The target is a DUF4258 domain-containing protein from Hyphomicrobiales.

Target sequence: MEKPVRYTMHAETVILQRELSKDWIEETIRTPEWTEPDPRDPAVRRCFRAIPMRDGRILRVACVEDDVECRVVSAFLDRDARKPA

Starting minibinder sequence: NIVYPEFTPAGLTQKAIRQAKELIPTADPESRRQLKTALKQLKQIEKIIIAKGAALDPDIHEELEQKNPELAALIDRAFFTLEKQIDKAAAQ

Here is the predicted structure of the unmutated complex.
Amino acid sequence: MEKPVRYTMHAETVILQRELSKDWIEETIRTPEWTEPDPRDPAVRRCFRAIPMRDGRILRVACVEDDVECRVVSAFLDRDARKPA
Amino acid sequence: NIVYPEFTPAGLTQKAIRQAKELIPTADPESRRQLKTALKQLKQIEKIIIAKGAALDPDIHEELEQKNPELAALIDRAFFTLEKQIDKAAAQ
């Protein structure tokens, strides 16, 4: 059973202002091309995926998962993201 | 203190500060501890955003977050903690 994806008020605001799609964010969380832990907060997982509708640019989604939900805390198109070898 | 528009980086942080302050008086002891921690973190976030000239412009704020991983982690934790406490209060 898939956990619901929810958003902090910070994430909701940045999604709107950066013209991102919740569909892209949820796809990035569900089927990431790669992930890494946040080096400053191990509870935060970074998920990465190329977004075809934005010319293949890499979306980075930061989320915190617990037993009941996956909560998005940040998202943006990361110009410096590098797909691992 | 300057009050910023709600959908700017500083304004959103100021709104979160107000929400934390509104919840603290009626929170149980554990929730109050978490809210006070989040409030302290949110005040730090506000100060940094304003000092770095990122108060109004989301693009400048995004660049600041990318170049300052400690700030990014602070934002993630503070807003996550606040949202969990808002959810808890709404369920009661």
């Amino acid at each position: 059973m898939e956990k619901p994806v929810r958003y902090t008020m910070h994430a909701e605001t940045v999604i709107l202002q950066r013209e991102l799609s919740k569909d892209w964010i949820e796809e990035t969380i569900r089927t990431p091309e790669w992930t890494e832990p946040d080096p400053r907060d191990p509870a935060v997982r970074r998920c990465f995926r190329a977004i075809p509708m934005r010319d293949g640019r890499i979306l980075r989604v930061a989320c915190v998962e617990d037993d009941v939900e996956c909560r998005v805390v940040s998202a943006f198109l990361d110009r410096d993201a590098r797909k691992p070898a | 203190n300057i009050v910023y528009p709600e959908f700017t980086p500083a304004g959103l942080t100021q709104k979160a500060i107000r929400q934390a302050k509104e919840l603290i008086p009626t929170a149980d002891p554990e929730s109050r501890r978490q809210l006070k921690t989040a409030l302290k973190q949110l005040k730090q976030i506000e100060k940094i955003i304003i000092a770095k000239g990122a108060a109004l412009d989301p693009d400048i704020h995004e660049e600041l977050e990318q170049k300052n991983p400690e700030l990014a982690a602070l934002i993630d934790r503070a807003f996550f903690t606040l949202e969990k406490q808002i959810d808890k209060a709404a369920a009661q």

Every structure and every effect on binding described here is computed, not measured in an experiment.

## Step 1: F7M

The starting design is our first parent sequence. Its F7 sits in a loop and makes a backbone hydrogen bond to target Q17. Set against the parent, F7M is predicted to be worse. The variant can't be placed reliably on the target, and since a backbone bond needs no particular side chain, that contact doesn't explain the drop. F7 stays.

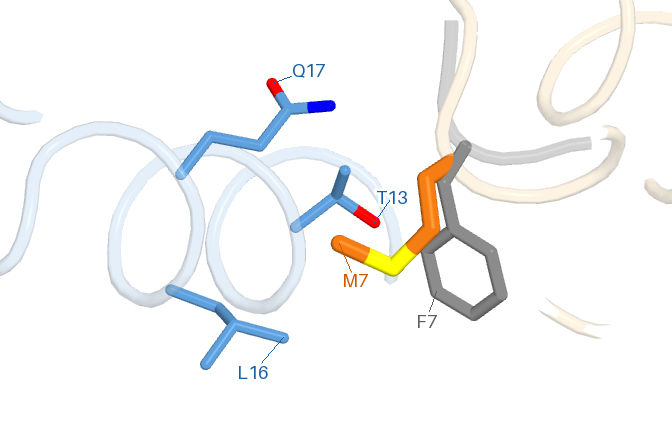
F7M beside target T13, L16 and Q17, with the old side chain in gray, the new one in orange and target residues in blue. The close-ups each come from a single predicted structure, whose polar contacts are dashed; only those that persist from model to model count as bonds in the text.

## Step 2: Q19Y

Binder Q19, on helix 1, rests against target M9. With Q19Y, the binder is expected to bind far more weakly than the parent sequence. No trustworthy bound structure emerges, but a large, rigid tyrosine ring may simply not fit beside the methionine. The swap is dropped.

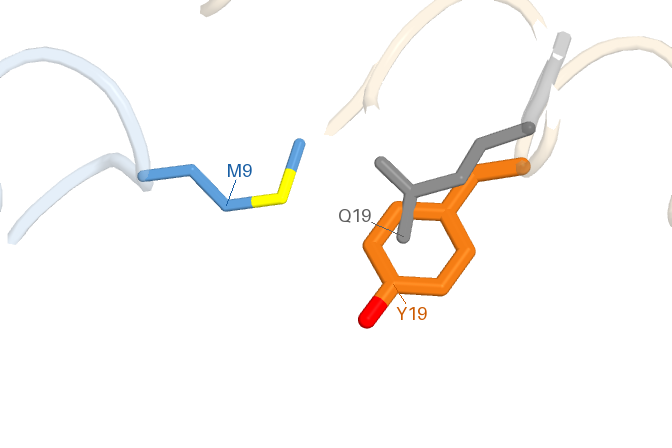
Q19Y shown with target M9.

## Step 3: E83M

E83, on binder helix 4, has several jobs: it touches target T8 and M9, hydrogen-bonds to the M9 backbone and forms a salt bridge with target R71. E83M is predicted to give a much looser binder than the parent sequence. Its new contacts are uncertain. Methionine has similar reach but no carboxylate, so losing the hydrogen bond and the charge pair is the probable cost. E83 stays.

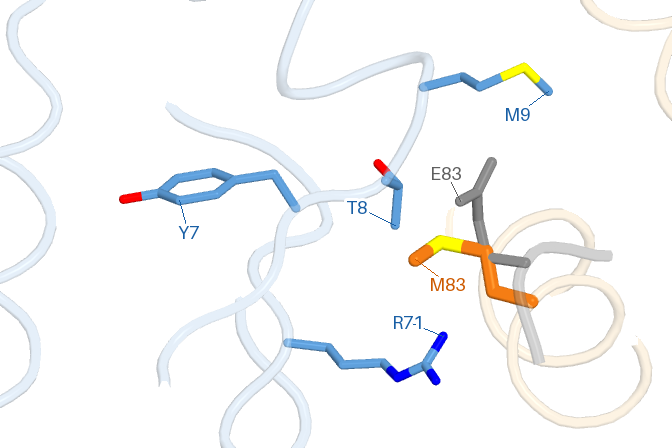
E83M among target Y7, T8, M9 and R71.

## Step 4: L82F

Next door on helix 4, binder L82 also leans on target M9. Computationally, the binder carrying L82F compares unfavorably with the parent sequence, and its position on the target is unresolved. Both side chains are hydrophobic, which suggests a problem of shape, with the flat ring fitting less well than branched leucine. The parent is unchanged.

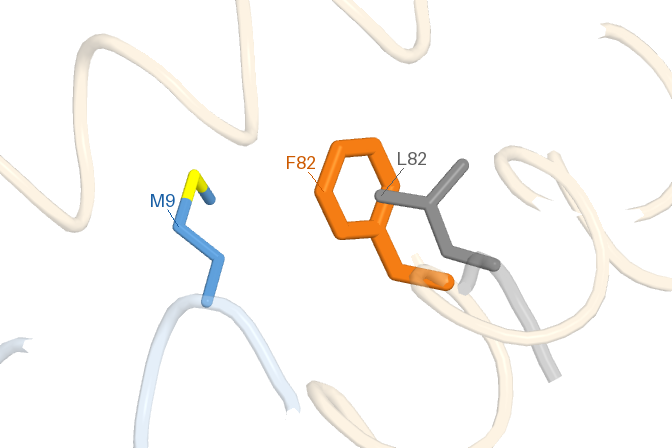
L82F next to target M9.

## Step 5: A16Y

A16, on binder helix 1, only grazes target M9. For A16Y versus the parent sequence, the prediction comes back worse. There is no dependable complex to inspect, though one plausible reading is that the space beside alanine is too small for tyrosine. A16 stays.

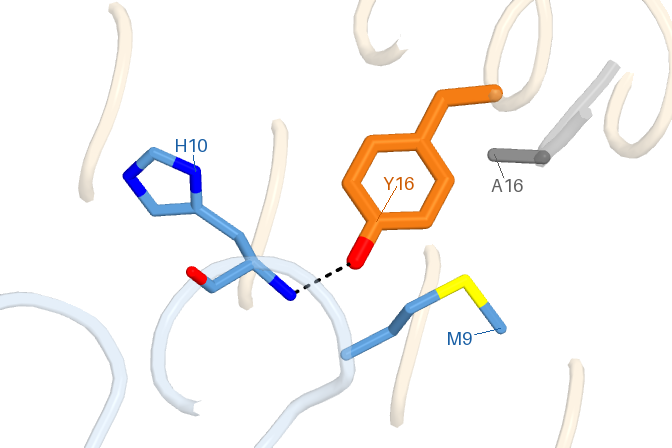
A16Y near target M9 and H10.

## Step 6: E83W

This swap puts tryptophan in place of the binder glutamate that engages target T8, M9 and R71. The E83W binder is modelled as binding far more weakly than the parent sequence, with no clear docking arrangement. A flexible hydrophobe and a large aromatic both do badly here, which points to the carboxylate as the feature that matters. E83 is kept.

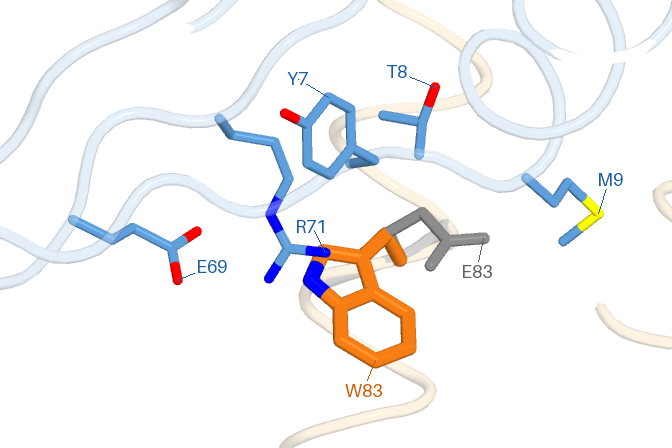
E83W overlaid on the parent's pose, with target Y7, T8, M9, E69 and R71.

## Step 7: E62D

Binder E62, on helix 3, lies against target R18 and F76 and forms a salt bridge with that arginine. By the calculation, E62D likely loosens binding relative to the parent sequence. The variant's placement is uncertain. Aspartate keeps the charge but is one carbon shorter, so reach or packing surface may be what is missing. The swap is set aside.

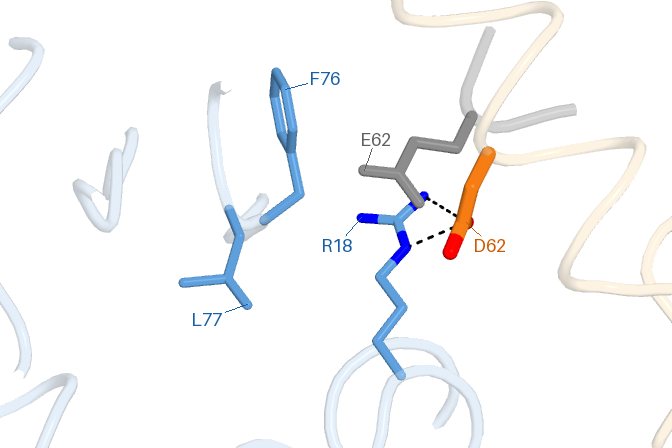
E62D with target R18, F76 and L77.

## Step 8: L82A

Here the binder leucine that touches target M9 is trimmed to alanine. In the computation, L82A binds less favorably than the parent sequence, and no reliable contacts can be read off. Alanine probably leaves the methionine less covered. Taken with L82F, this suggests that leucine is about the size this spot accommodates, and it stays.

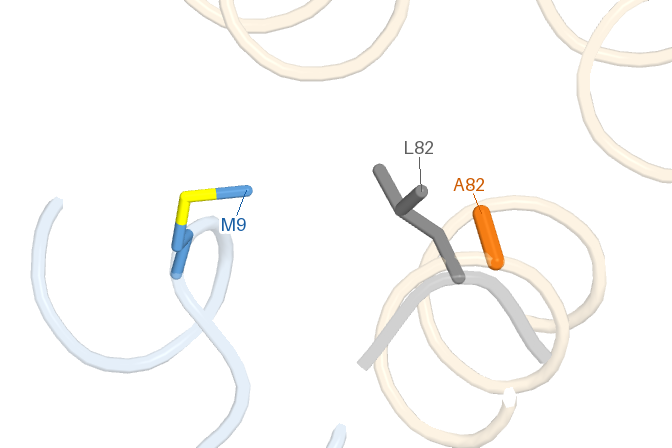
L82A beside target M9.

## Step 9: E65F

E65, on binder helix 3, hydrogen-bonds to target H10. Compared with the parent sequence, E65F gets a far worse prediction. The bound geometry is unclear, but phenylalanine cannot make the same hydrogen bond, and its ring may be a poor match for a partly polar site. E65 stays.

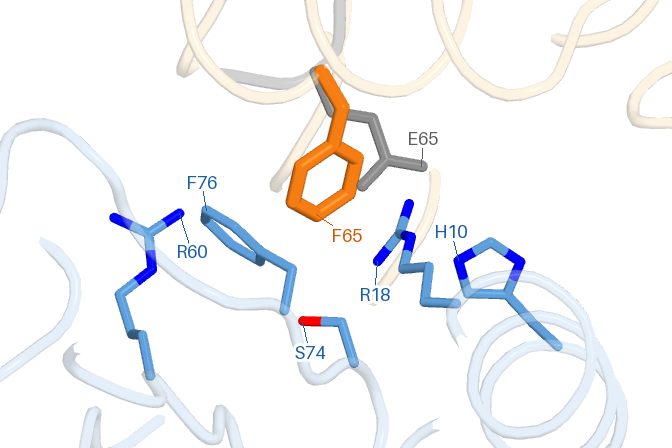
E65F among target H10, R18, R60, S74 and F76.

## Step 10: D87A

Binder D87, late in helix 4, has mixed surroundings: a salt bridge with target R71, and a like charge nearby in target E69. D87A is expected to make the binder much looser than the parent sequence. It yields no convincing bound model. Alanine removes attraction and repulsion together, so the attraction appears to be worth considerably more. D87 is retained.

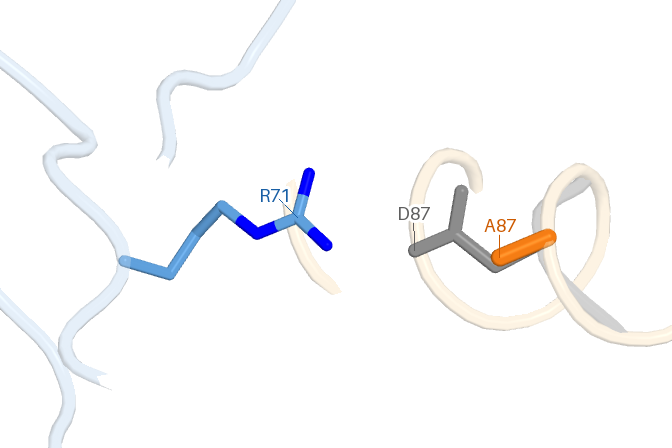
D87A superimposed on the parent's pose, with target R71.

## Step 11: Q19I

Back on helix 1, the binder glutamine resting on target M9 becomes isoleucine. Computationally, the Q19I binder binds far more favorably than the parent sequence.

I19 still touches M9, while binder E83 loses its packing against that residue. Position 19 gains no new partner, so the benefit probably lies in the quality of the contact. Isoleucine offers methionine a compact, nonpolar surface without glutamine's polar amide or tyrosine's bulk. Q19I joins the parent sequence.

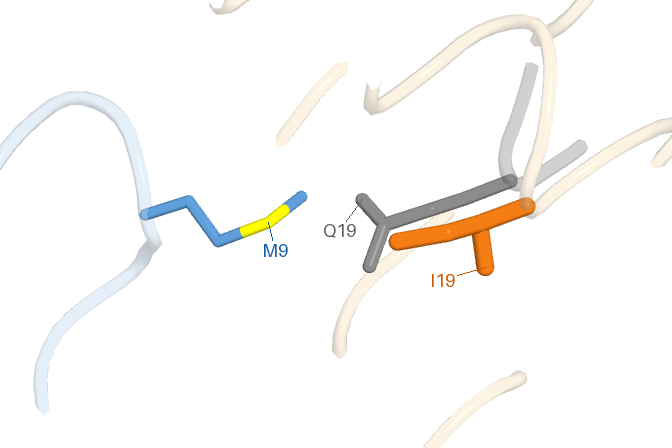
Q19I alongside target M9.

## Step 12: D76H

Binder D76, on helix 4, touches target V73 and sits close to another negative charge, target D38. Against the parent sequence, now carrying I19, D76H is predicted to be better.

H76 contacts both target V73 and S74. Elsewhere, binder K67 gains a salt bridge with target D80, while binder E62 loses its salt bridge with target R18 and binder A73 comes away from target R40. Relief of the acid-to-acid repulsion and some extra packing from the ring are plausible reasons, though the other shifts may contribute. The parent sequence now carries Q19I and D76H.

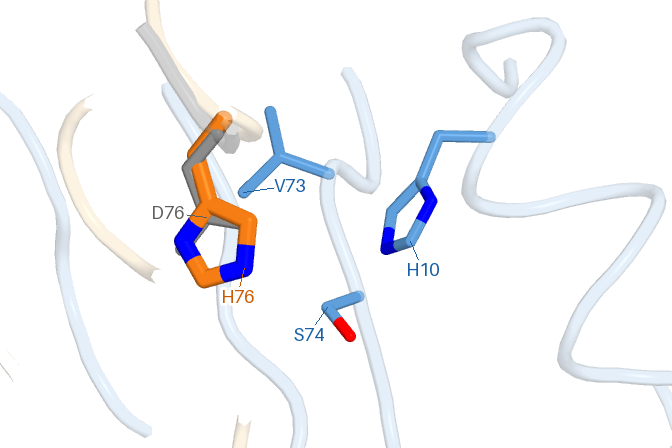
D76H with target H10, V73 and S74.

## Step 13: I75H

Binder I75, also on helix 4, sits against target H10. With I75H, predicted binding is far weaker than for the parent sequence.

H75 still touches H10. Its neighbor, binder H76, picks up target V44 and loses target S74, and the bridge from binder K67 to target D80 disappears. Keeping a contact doesn't guarantee keeping its value: a polar ring may support H10 less well than an aliphatic side chain and disturb the packing nearby. I75 stays.

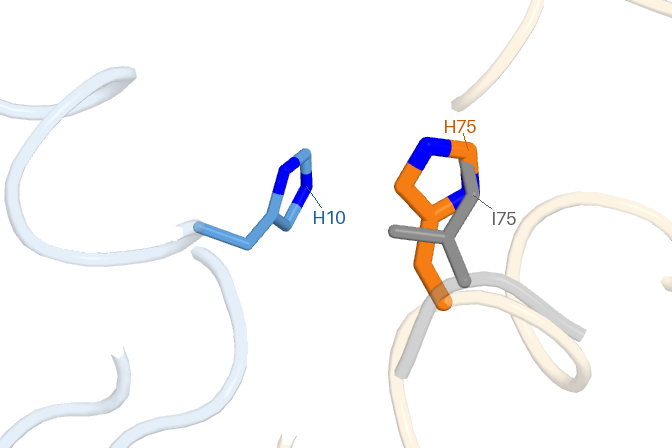
I75H next to target H10.

## Step 14: L82A

The swap to alanine at binder L82 returns, this time with I19 sharing the contact with target M9. The prediction is that L82A makes a much looser binder than the parent sequence, and the complex is again poorly defined. Isoleucine at position 19 apparently cannot stand in for the leucine, so M9 seems to need cover from both helices. L82 is kept.

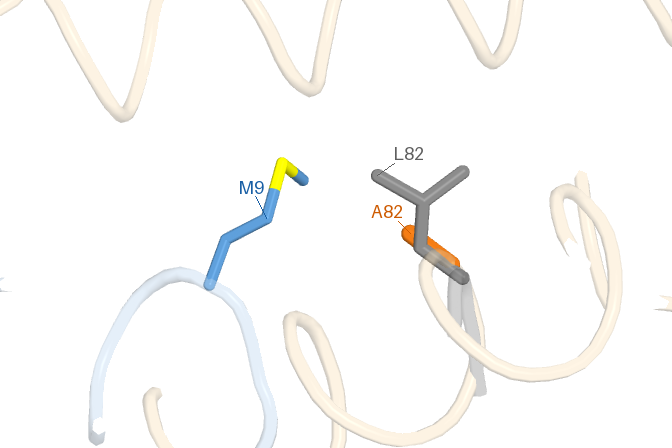
L82A laid over the parent's pose, with target M9.

## Step 15: F7L

In the binder's loop, F7 still makes its backbone hydrogen bond to target Q17. As computed, the binder carrying F7L binds comparably to the parent sequence.

L7 keeps that bond. The salt bridges from binder K67 to target D80 and from binder D87 to target R6 drop out at no evident cost, which suggests that neither is essential. The aromatic ring looks dispensable too, although the contacts don't say why leucine is tolerated when methionine, in the starting background, is not. With no gain, F7 stays.

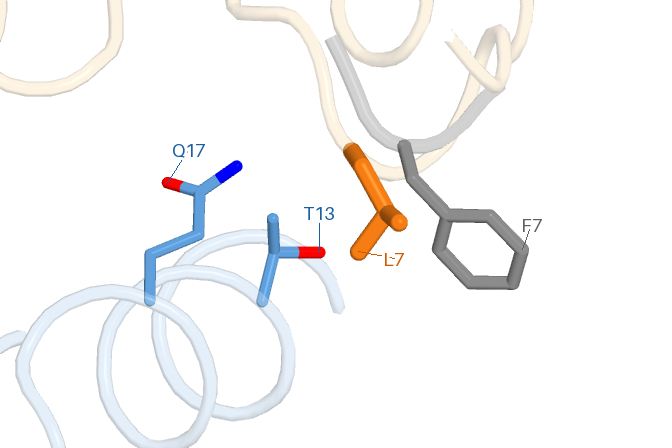
F7L near target T13 and Q17.

## Step 16: E65R

In the current parent sequence, binder E65 hydrogen-bonds to target H10 and S74, forms a salt bridge with target R18 and rests on target F76. Against that parent, E65R comes out far worse in the prediction, with no settled binding mode. The likely trouble is that arginine removes the carboxylate from this network and brings a long, positive side chain close to R18. The swap is dropped.

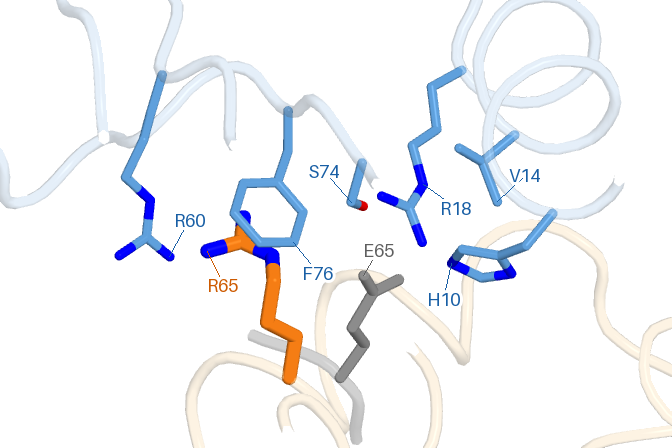
E65R overlaid on the parent's pose, with target H10, V14, R18, S74 and F76.

## Step 17: E65F

Phenylalanine again replaces binder E65, now in the background where the glutamate engages target H10, R18, S74 and F76. This binder is predicted to bind far more weakly than the parent sequence.

F65 lies against H10 and S74, but the hydrogen bonds and salt bridge at this position are gone. Target R18 instead finds a backbone hydrogen bond with binder P58 and salt bridges with binder D59 and E62. Binder K67 loses target D80, and binder K84 is no longer near the like charge of target R71. These rearrangements apparently cannot make up for the glutamate's polar network, so E65 stays.

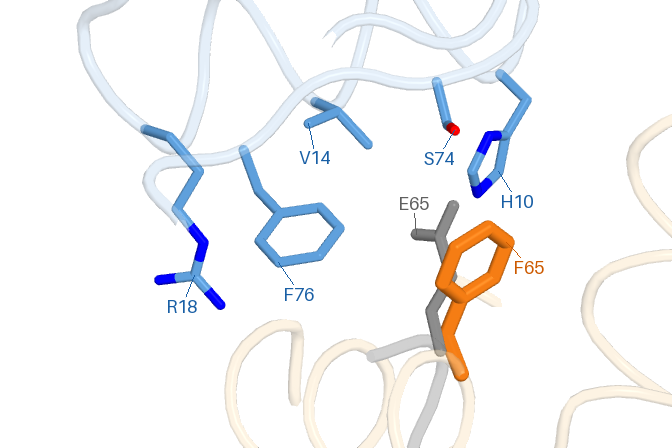
E65F with target H10, V14, R18, S74 and F76.

## What this target wants from a binder

The best design overall carries Q19I and D76H. It is predicted to bind far better than the start, and its interface is modelled with confidence.

Final sequence: NIVYPEFTPAGLTQKAIRIAKELIPTADPESRRQLKTALKQLKQIEKIIIAKGAALDPDIHEELEQKNPELAALIHRAFFTLEKQIDKAAAQ

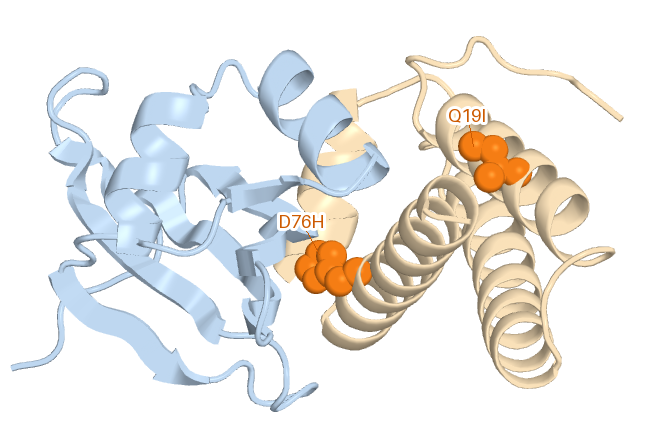
The whole final complex, with the target in pale blue, the binder in pale orange and the side chains changed by Q19I and D76H as orange spheres.

The predictions favor medium-sized aliphatic side chains around target M9 and H10: isoleucine at binder positions 19 and 75, and leucine at 82, with a small alanine at 16. Binder L12 and F79 line the same patch, and binder F80 covers target V64, R71 and V73, though no swap tests those positions.

They also favor acids that have specific partners. Binder E65 links target H10, S74 and R18, binder E83 reaches the target's M9 backbone and R71, and binder D87 pairs with R71 as well. Glutamate is preferred to aspartate at binder position 62. At binder position 76, where an acid sits near target D38, histidine does better. Loop position 7 binds through a backbone hydrogen bond and accepts phenylalanine or leucine, while methionine fares worse.

On these predictions, the things to avoid in the binder are aromatic bulk at 16, 19 or 82, trimming 82 to alanine, a polar ring at 75, and giving up the carboxylate at 65, 83 or 87.